The surface this binder covers on its target, a YybH family protein from Alphaproteobacteria, is a patch of phenylalanines and valines drawn from helices, strands and loops, with polar and charged residues around it.

The target sequence: MKKHETVLAASEAFYSALNSVFNKDPNPMSDVWLHSDDVTAMRPNGGREVGWKALWTAWKNVADVFEGGSVEMTERVIVTSGEFAYEIGLEKGTFYPGGKQVEVAHRATNIFRQVDGCWKIIHHHTDKSDGAIAVFESLES

The starting design, a 73-residue minibinder: DEKFRLAVELNKAVRGGESPERLQEIAQKLLEAADDDGNDDEVRLVRLIQKAIRRGNPDEAEHLIAKIFVMFF

Co-folded model of the target and the binder:
């Protein structure tokens, strides 16, 4: 199998899998993540997952709540060093959590490890964007 | 995850047209969970949800709950 031979291909597969989550199919996430106790994620709400089992549960929960959506990774910077790589960029999209439309731009950091010639994601970190903060400030007045 | 469960419960209750008293009960539990975690953005969102409930504006409450959900990924 030749999937994920480059870090960019692994990143594209991860965002394809993430799009499937927002459309109620979390299963493609299982193909893109390394199934290890050491994989991790950090969320804009301060949440943190350690290990594939916790991550799998978290992705299923997101799929349960979202009623559609589309995400694109933009402004990519990818740095590869041996069997590790990191990626940063801006996750932009339109989502329908609980059936209501929300526009999102999260800053993201992804880390990948190469295993048997295939790059797998091992860390996904997202942070809220200035656009989301501005909406909160406009509503607080 | 208690915050996730409570947010789902609140969303279903708002969409189901449950009483303002019931909505505020769920929202208060969610507020306490967010405050216990020290998550200022969630606390602010939940307080805005409580305000929308007091104003009788379920559409606004649903939009605000949706903003909580996007903080889980």
């Amino acid at each position: 199998m030749k999937k994920h031979e480059t870090v960019l291909a692994a990143s594209e597969a991860f965002y394809s899998a993430l799009n499937s989550v927002f459309n109620k199919d979390p299963n493609p996430m299982s193909d893109v993540w390394l199934h290890s106790d050491d994989v991790t994620a950090m969320r804009p709400n301060g949440g943190r997952e350690v290990g594939w089992k916790a991550l799998w549960t978290a992705w299923k929960n997101v799929a349960d709540v979202f009623e559609g959506g589309s995400v694109e990774m933009t402004e990519r910077v990818i740095v590869t060093s041996g069997e590790f790589a990191y990626e940063i960029g801006l996750e932009k999209g339109t989502f329908y959590p609980g059936g209501k439309q929300v526009e999102v731009a999260h800053r993201a950091t992804n880390i990948f490890r190469q295993v048997d010639g295939c790059w797998k994601i091992i860390h996904h970190h997202t942070d809220k964007s200035d656009g989301a903060i501005a909406v909160f400030e406009s509503l607080e007045s | 995850d208690e915050k996730f469960r409570l947010a789902v419960e609140l969303n279903k209750a708002v969409r189901g047209g449950e009483s303002p008293e019931r909505l505020q009960e769920i929202a208060q539990k969610l507020l306490e969970a967010a405050d216990d975690d020290g998550n200022d953005d969630e606390v602010r969102l939940v307080r805005l949800i409580q305000k929308a409930i007091r104003r009788g504006n379920p559409d606004e409450a649903e939009h605000l709950i949706a903003k909580i959900f996007v903080m889980f990924f």

Nothing here is measured in a lab: every structure is a computer prediction, and every effect is judged from the predicted interface. Each candidate makes replacements in the running best, which at first is the starting design.

How does R15E+E42R+H63F change affinity for the target? It is predicted to lower it sharply, leaving no reliable bound pose. Binder Arg15 forms a salt bridge with target Glu67 and a hydrogen bond to the Gly98 backbone, while binder Glu42 and His63 only graze the target. A glutamate facing Glu67 may be repelled, though it is not tested alone.

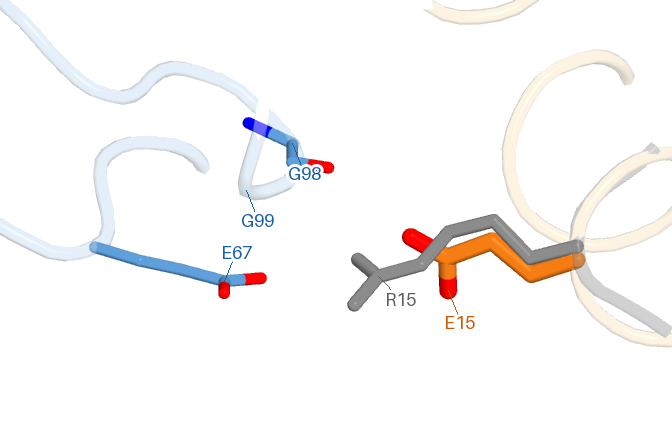
R15E near target Glu67, Gly98 and Gly99, with the old side chain gray, the new one orange and target residues blue. The close-ups each come from a single predicted structure, whose polar contacts are dashed; the text counts only contacts that most of the models share.

What does E62Q+V70Y+F72Y do to binding? It greatly weakens predicted binding, and the binder cannot be placed with confidence. Binder Glu62 and Phe72 rest on target Lys100 and Asn45 respectively, while Val70, in helix 4, nestles against target Phe66, Val102 and Val104. Tyrosine may be too bulky for the valine's place.

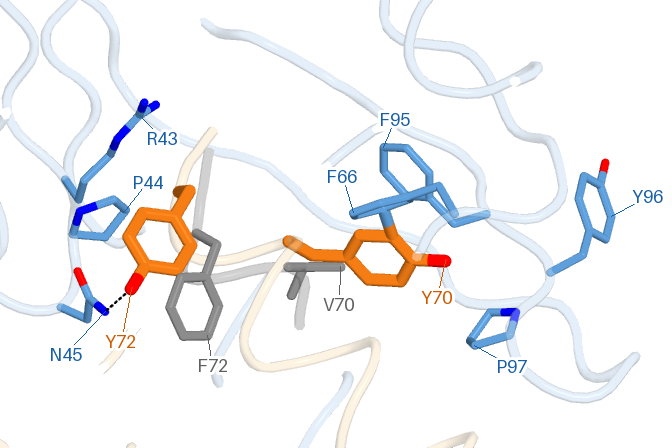
V70Y+F72Y near target Asn45, Phe66, Phe95 and Pro97.

Does F73H leave the binder's affinity intact? No, predicted affinity drops steeply. The binder's last residue, Phe73, sits among target Phe22, Phe66, Phe95 and His106, its backbone hydrogen-bonded to Thr126. With histidine no dependable pose remains, suggesting that a polar ring suits this greasy pocket poorly.

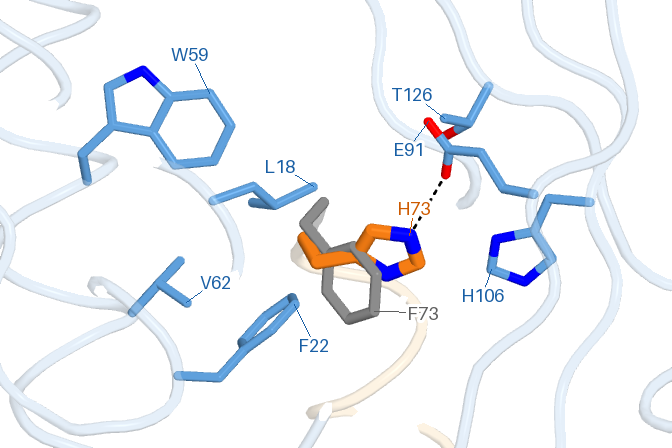
F73H among target Phe22, Val62, His106 and Thr126.

Is R44E harmful or helpful? Neither, by the prediction, so the starting design stays. Binder Arg44, in helix 3, gives up its salt bridge with target Glu140, and binder Asp41 comes off target Phe136. Both contacts seem dispensable.

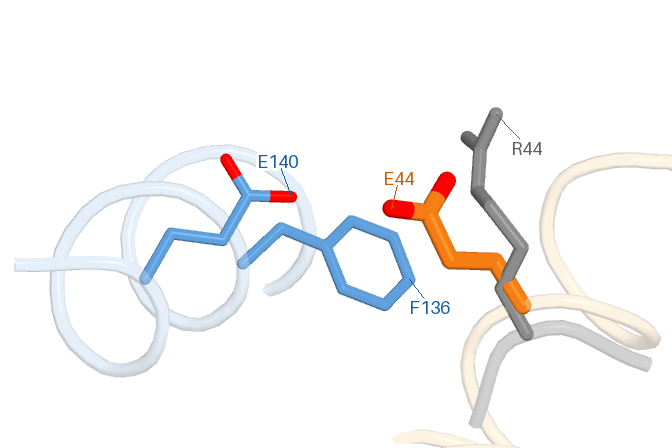
R44E beside target Phe136 and Glu140.

How does K3N change affinity? It is expected to leave it about unchanged, and is not kept. Lys3, in binder helix 1, only brushes target Asn45, so little is lost when asparagine makes no lasting contact.

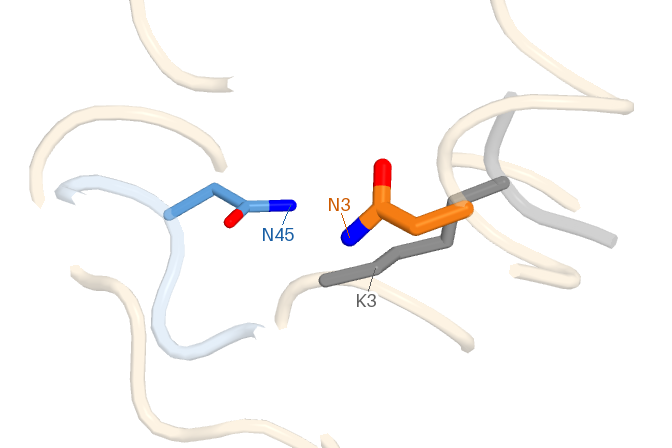
K3N near target Asn45.

What does D35Q+M71L+F72Y do to binding? It strengthens predicted binding and becomes the running best. In binder helix 4, Leu71 keeps methionine's packing against target Pro44 and Asn45 and the backbone hydrogen bond with Asn45. Binder Tyr72 lies on Asn45 as phenylalanine does, and position 35 has no steady contact either way. Binder Ala66, Phe69 and Phe73 gain contacts with target Pro97, Gly98 and Val104 respectively, so the helix may sit more snugly, though no single replacement can be credited.

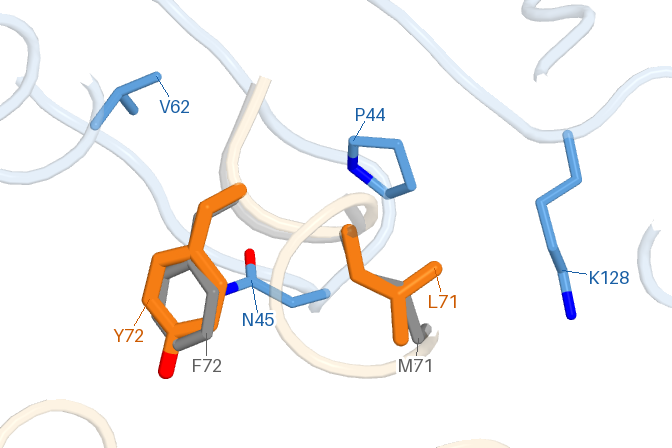
M71L+F72Y beside target Pro44, Asn45 and Lys128.

Does E62L+F73I leave affinity intact? Predicted affinity actually increases, making this the running best. Binder Leu62 lies along target Lys100, like the glutamate it replaces. Ile73 trades target Val104 and His106 for Val62, keeping the three phenylalanines and the Thr126 bond, so the pocket apparently accepts a branched hydrophobic side chain. New hydrogen bonds join binder Asn11 to the target Gly98 backbone and the binder Tyr72 backbone to target Arg43. Either replacement could be responsible.

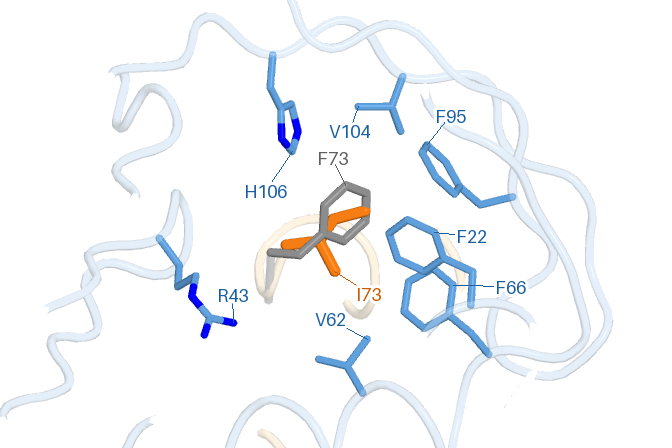
F73I among target Phe22, Val62, Phe66 and Phe95.

Is R44K+F69I+L71V harmful or helpful? Very harmful in the prediction, which finds no convincing complex. In the running best, Arg44 has no steady partner, whereas Phe69 covers target Val65, Pro97 and Gly98, and Leu71 meets target Pro44 and Asn45. Smaller, beta-branched residues may fill these places poorly and strain helix 4.

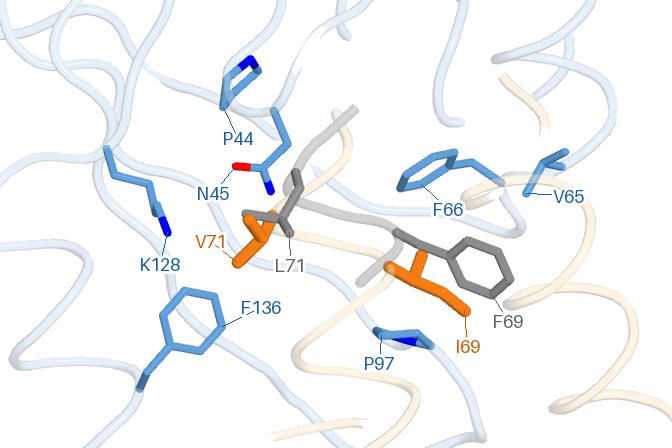
F69I+L71V near target Pro44, Asn45, Val65 and Pro97.

How does D41N+A66I+F69L change affinity? Modelled affinity falls a long way, and the pose becomes uncertain. Binder Asp41 has no lasting contact to lose, but Ala66 and Phe69 both lean on target Pro97. Isoleucine could crowd that proline, while leucine lacks the ring's broad face.

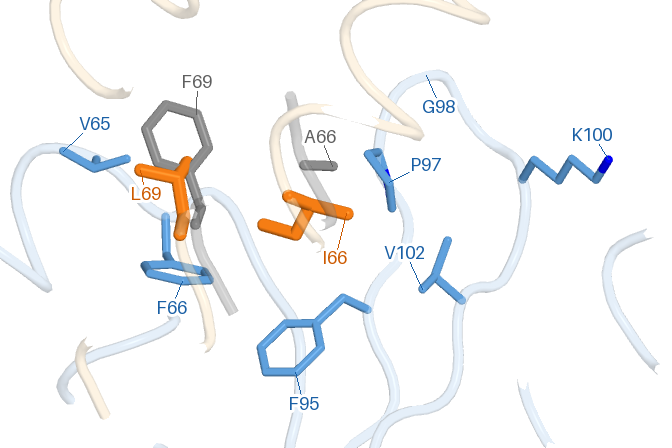
A66I+F69L near target Val65, Pro97 and Gly98.

What does H63D+Y72F+I73Y do to binding? It weakens computed binding severely. Binder Asp63 gains a salt bridge with target Lys100 as binder Asp59 loses its own. Position 72 loses its backbone bond to target Arg43, and binder Asn11 its bond to target Gly98. Tyr73 stays in the pocket but bonds to target Glu91 and Arg43 in place of Thr126. Burying its hydroxyl may cost more than these bonds repay.

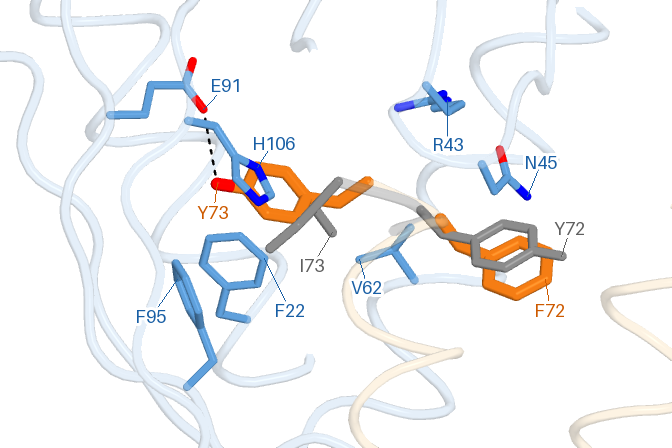
Y72F+I73Y among target Phe22, Arg43, Asn45 and Glu91.

Does E42I leave affinity intact? Predicted affinity in fact rises, and this candidate becomes the running best. Glu42, in binder helix 3, hardly reaches target Asn45, isoleucine makes no steady contact, and binder Lys3 loses a hydrogen bond to the Asn45 backbone. The contacts do not explain the gain.

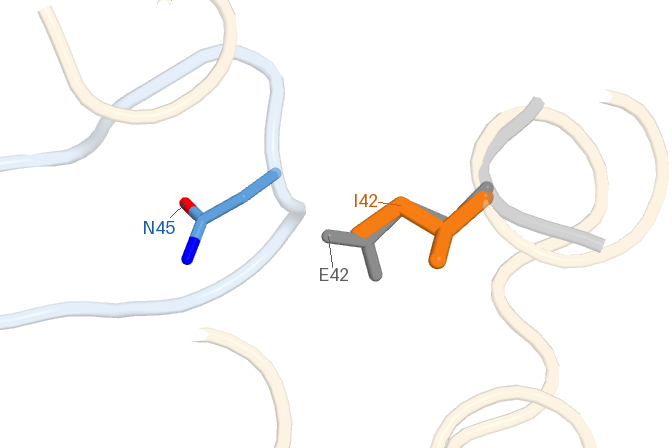
E42I near target Asn45.

Is F4W+N39E+Y72G harmful or helpful? Strongly harmful, as modelled, with no trustworthy pose. In the running best, Phe4 touches target Asn61 and Val65, loop residue Asn39 bonds to the target Asn45 backbone, and Tyr72 engages target Arg43 and Asn45. Glycine removes a packing surface and may fray helix 4, though the two larger side chains could also fit badly.

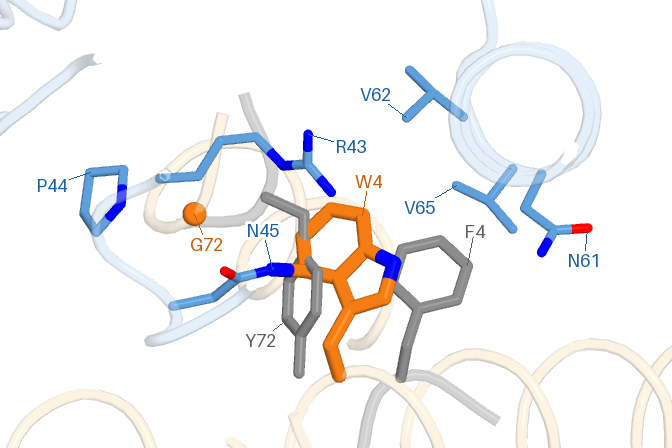
F4W+Y72G near target Arg43, Asn45, Asn61 and Val65.

How does H63D alone change affinity? Predicted affinity stays about level, and the running best stands. Binder His63 skims target Lys100, Gln101 and Val102. Aspartate forms a salt bridge with Lys100, while binder Lys67 slips off target Phe136. The added charge pair seems to bring no net benefit.

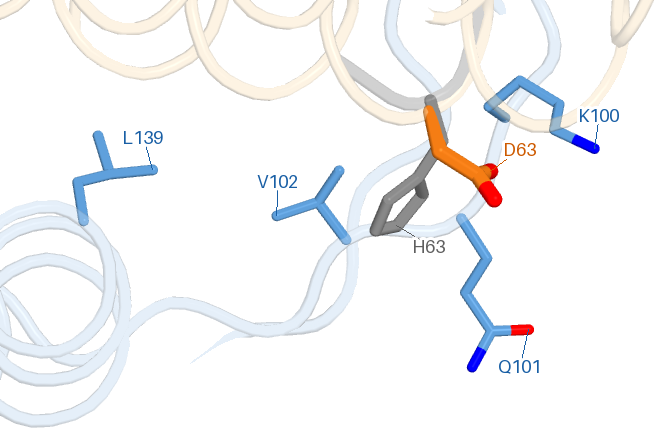
H63D beside target Lys100, Gln101 and Val102.

What does N39S+H63D+F69L do to binding? It weakens predicted binding. Binder Ser39 loses the hydrogen bond to target Asn45, and Leu69 keeps target Val65 and Pro97 but misses Phe66 and Gly98. Asp63 again pairs with target Lys100 and is neutral alone, so the two smaller side chains at 39 and 69 are the likelier causes.

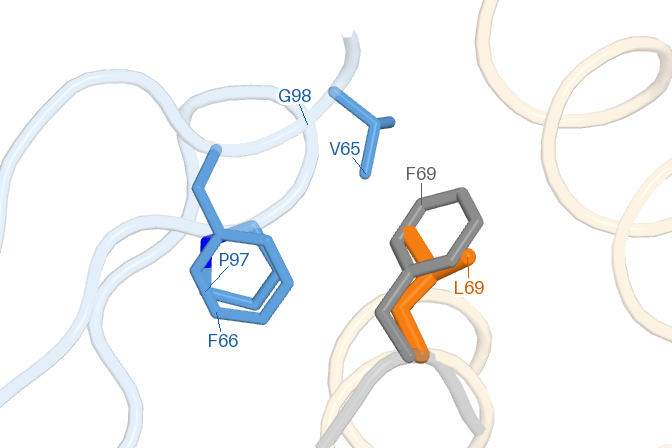
F69L beside target Val65, Phe66, Pro97 and Gly98.

Does R15Y+H63D+K67E leave affinity intact? No, computed affinity drops. Binder Tyr15 keeps the bond to target Gly98 but cannot form arginine's salt bridge with target Glu67, a plausible source of the loss. Asp63 pairs with target Lys100, and the binder's new Glu67 still touches target Phe136. Helix 3 also changes partners: its Leu45 leaves Phe136, and target Asp130 pairs with binder Arg44 but lies close to the like-charged binder Asp41.

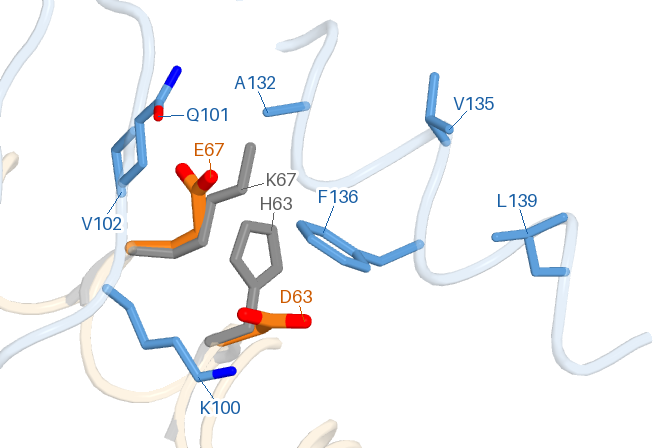
H63D+K67E near target Lys100, Val135 and Phe136.

Is L71M+Y72F+I73F harmful or helpful? Harmful, according to the prediction. Restoring the binder's original last three residues preserves their backbone hydrogen bonds, but Met71 lacks leucine's contact with target Lys128, and Phe73 exchanges target Val62 for His106. Leucine, tyrosine and isoleucine appear to fit better as a group.

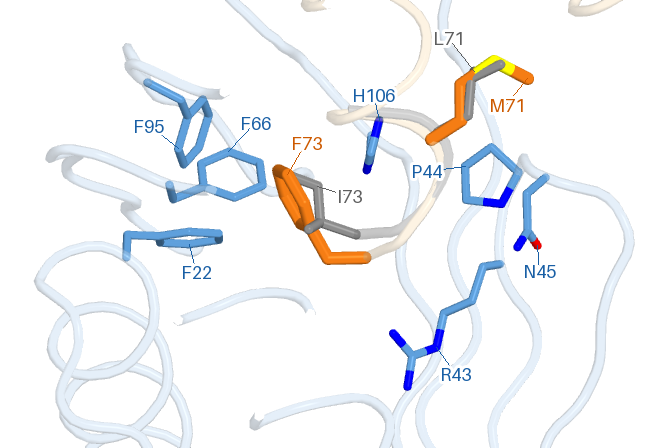
L71M+I73F among target Phe22, Pro44, Asn45 and His106.

How does L62K+F69V+V70A change affinity? It is predicted to lower it drastically, with no credible bound pose. Lysine puts a positive charge where binder Leu62 meets target Lys100. Shrinking binder Phe69 and Val70 probably also uncovers the hydrophobic surface of target Val65, Phe66, Pro97, Val102 and Val104.

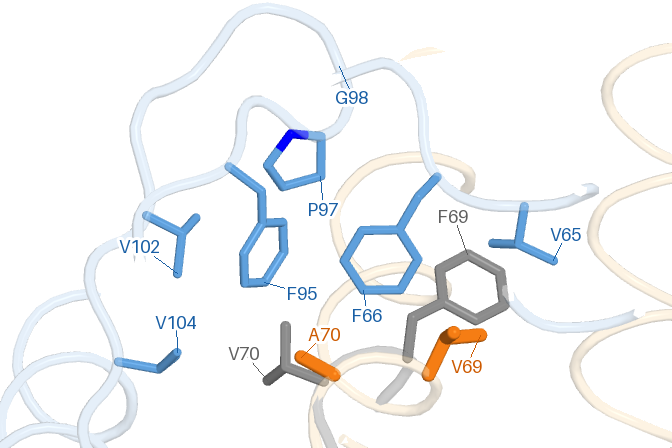
F69V+V70A near target Phe66, Pro97, Val102 and Val104.

The best design overall carries D35Q+E42I+E62L+M71L+F72Y+F73I. Its interface is modelled with confidence, and it is predicted to bind far better than the start.

Its sequence: DEKFRLAVELNKAVRGGESPERLQEIAQKLLEAAQDDGNDDIVRLVRLIQKAIRRGNPDEALHLIAKIFVLYI

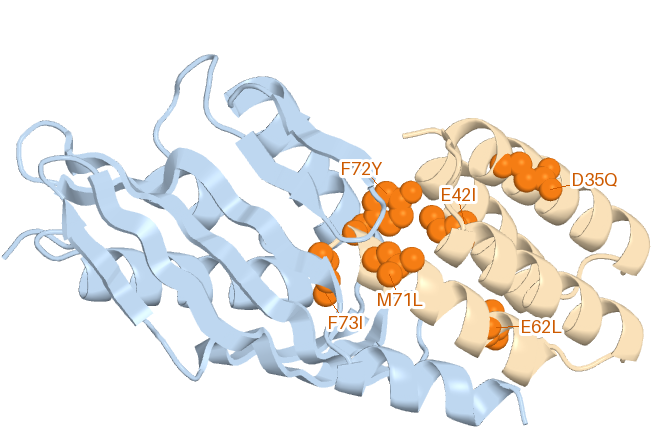
The final complex, with the target pale blue, the binder pale orange and side chains that differ from the start as orange spheres.

What does this target want from a binder? The predictions favor a hydrophobic end to helix 4: small Ala66 against target Pro97, aromatic Phe69 over target Val65, Phe66 and Pro97, and compact Val70 against target Phe66, Val102 and Val104. Binder Leu71, Tyr72 and Ile73 follow, their backbones bonding to target Asn45, Arg43 and Thr126, with the isoleucine in the phenylalanine-lined pocket. Around this core, the favored designs keep Arg15 paired with target Glu67, Asn39 bonded to target Asn45 and Phe4 on target Val65. Binder Ile42 helps without any steady contact.

The predictions disfavor polar rings at binder position 73, smaller residues at 69, a large size change at 70 and loss of the positive charge at 15, although of these only F73H is tested alone. Salt bridges from binder positions 44 and 63 appear to matter little.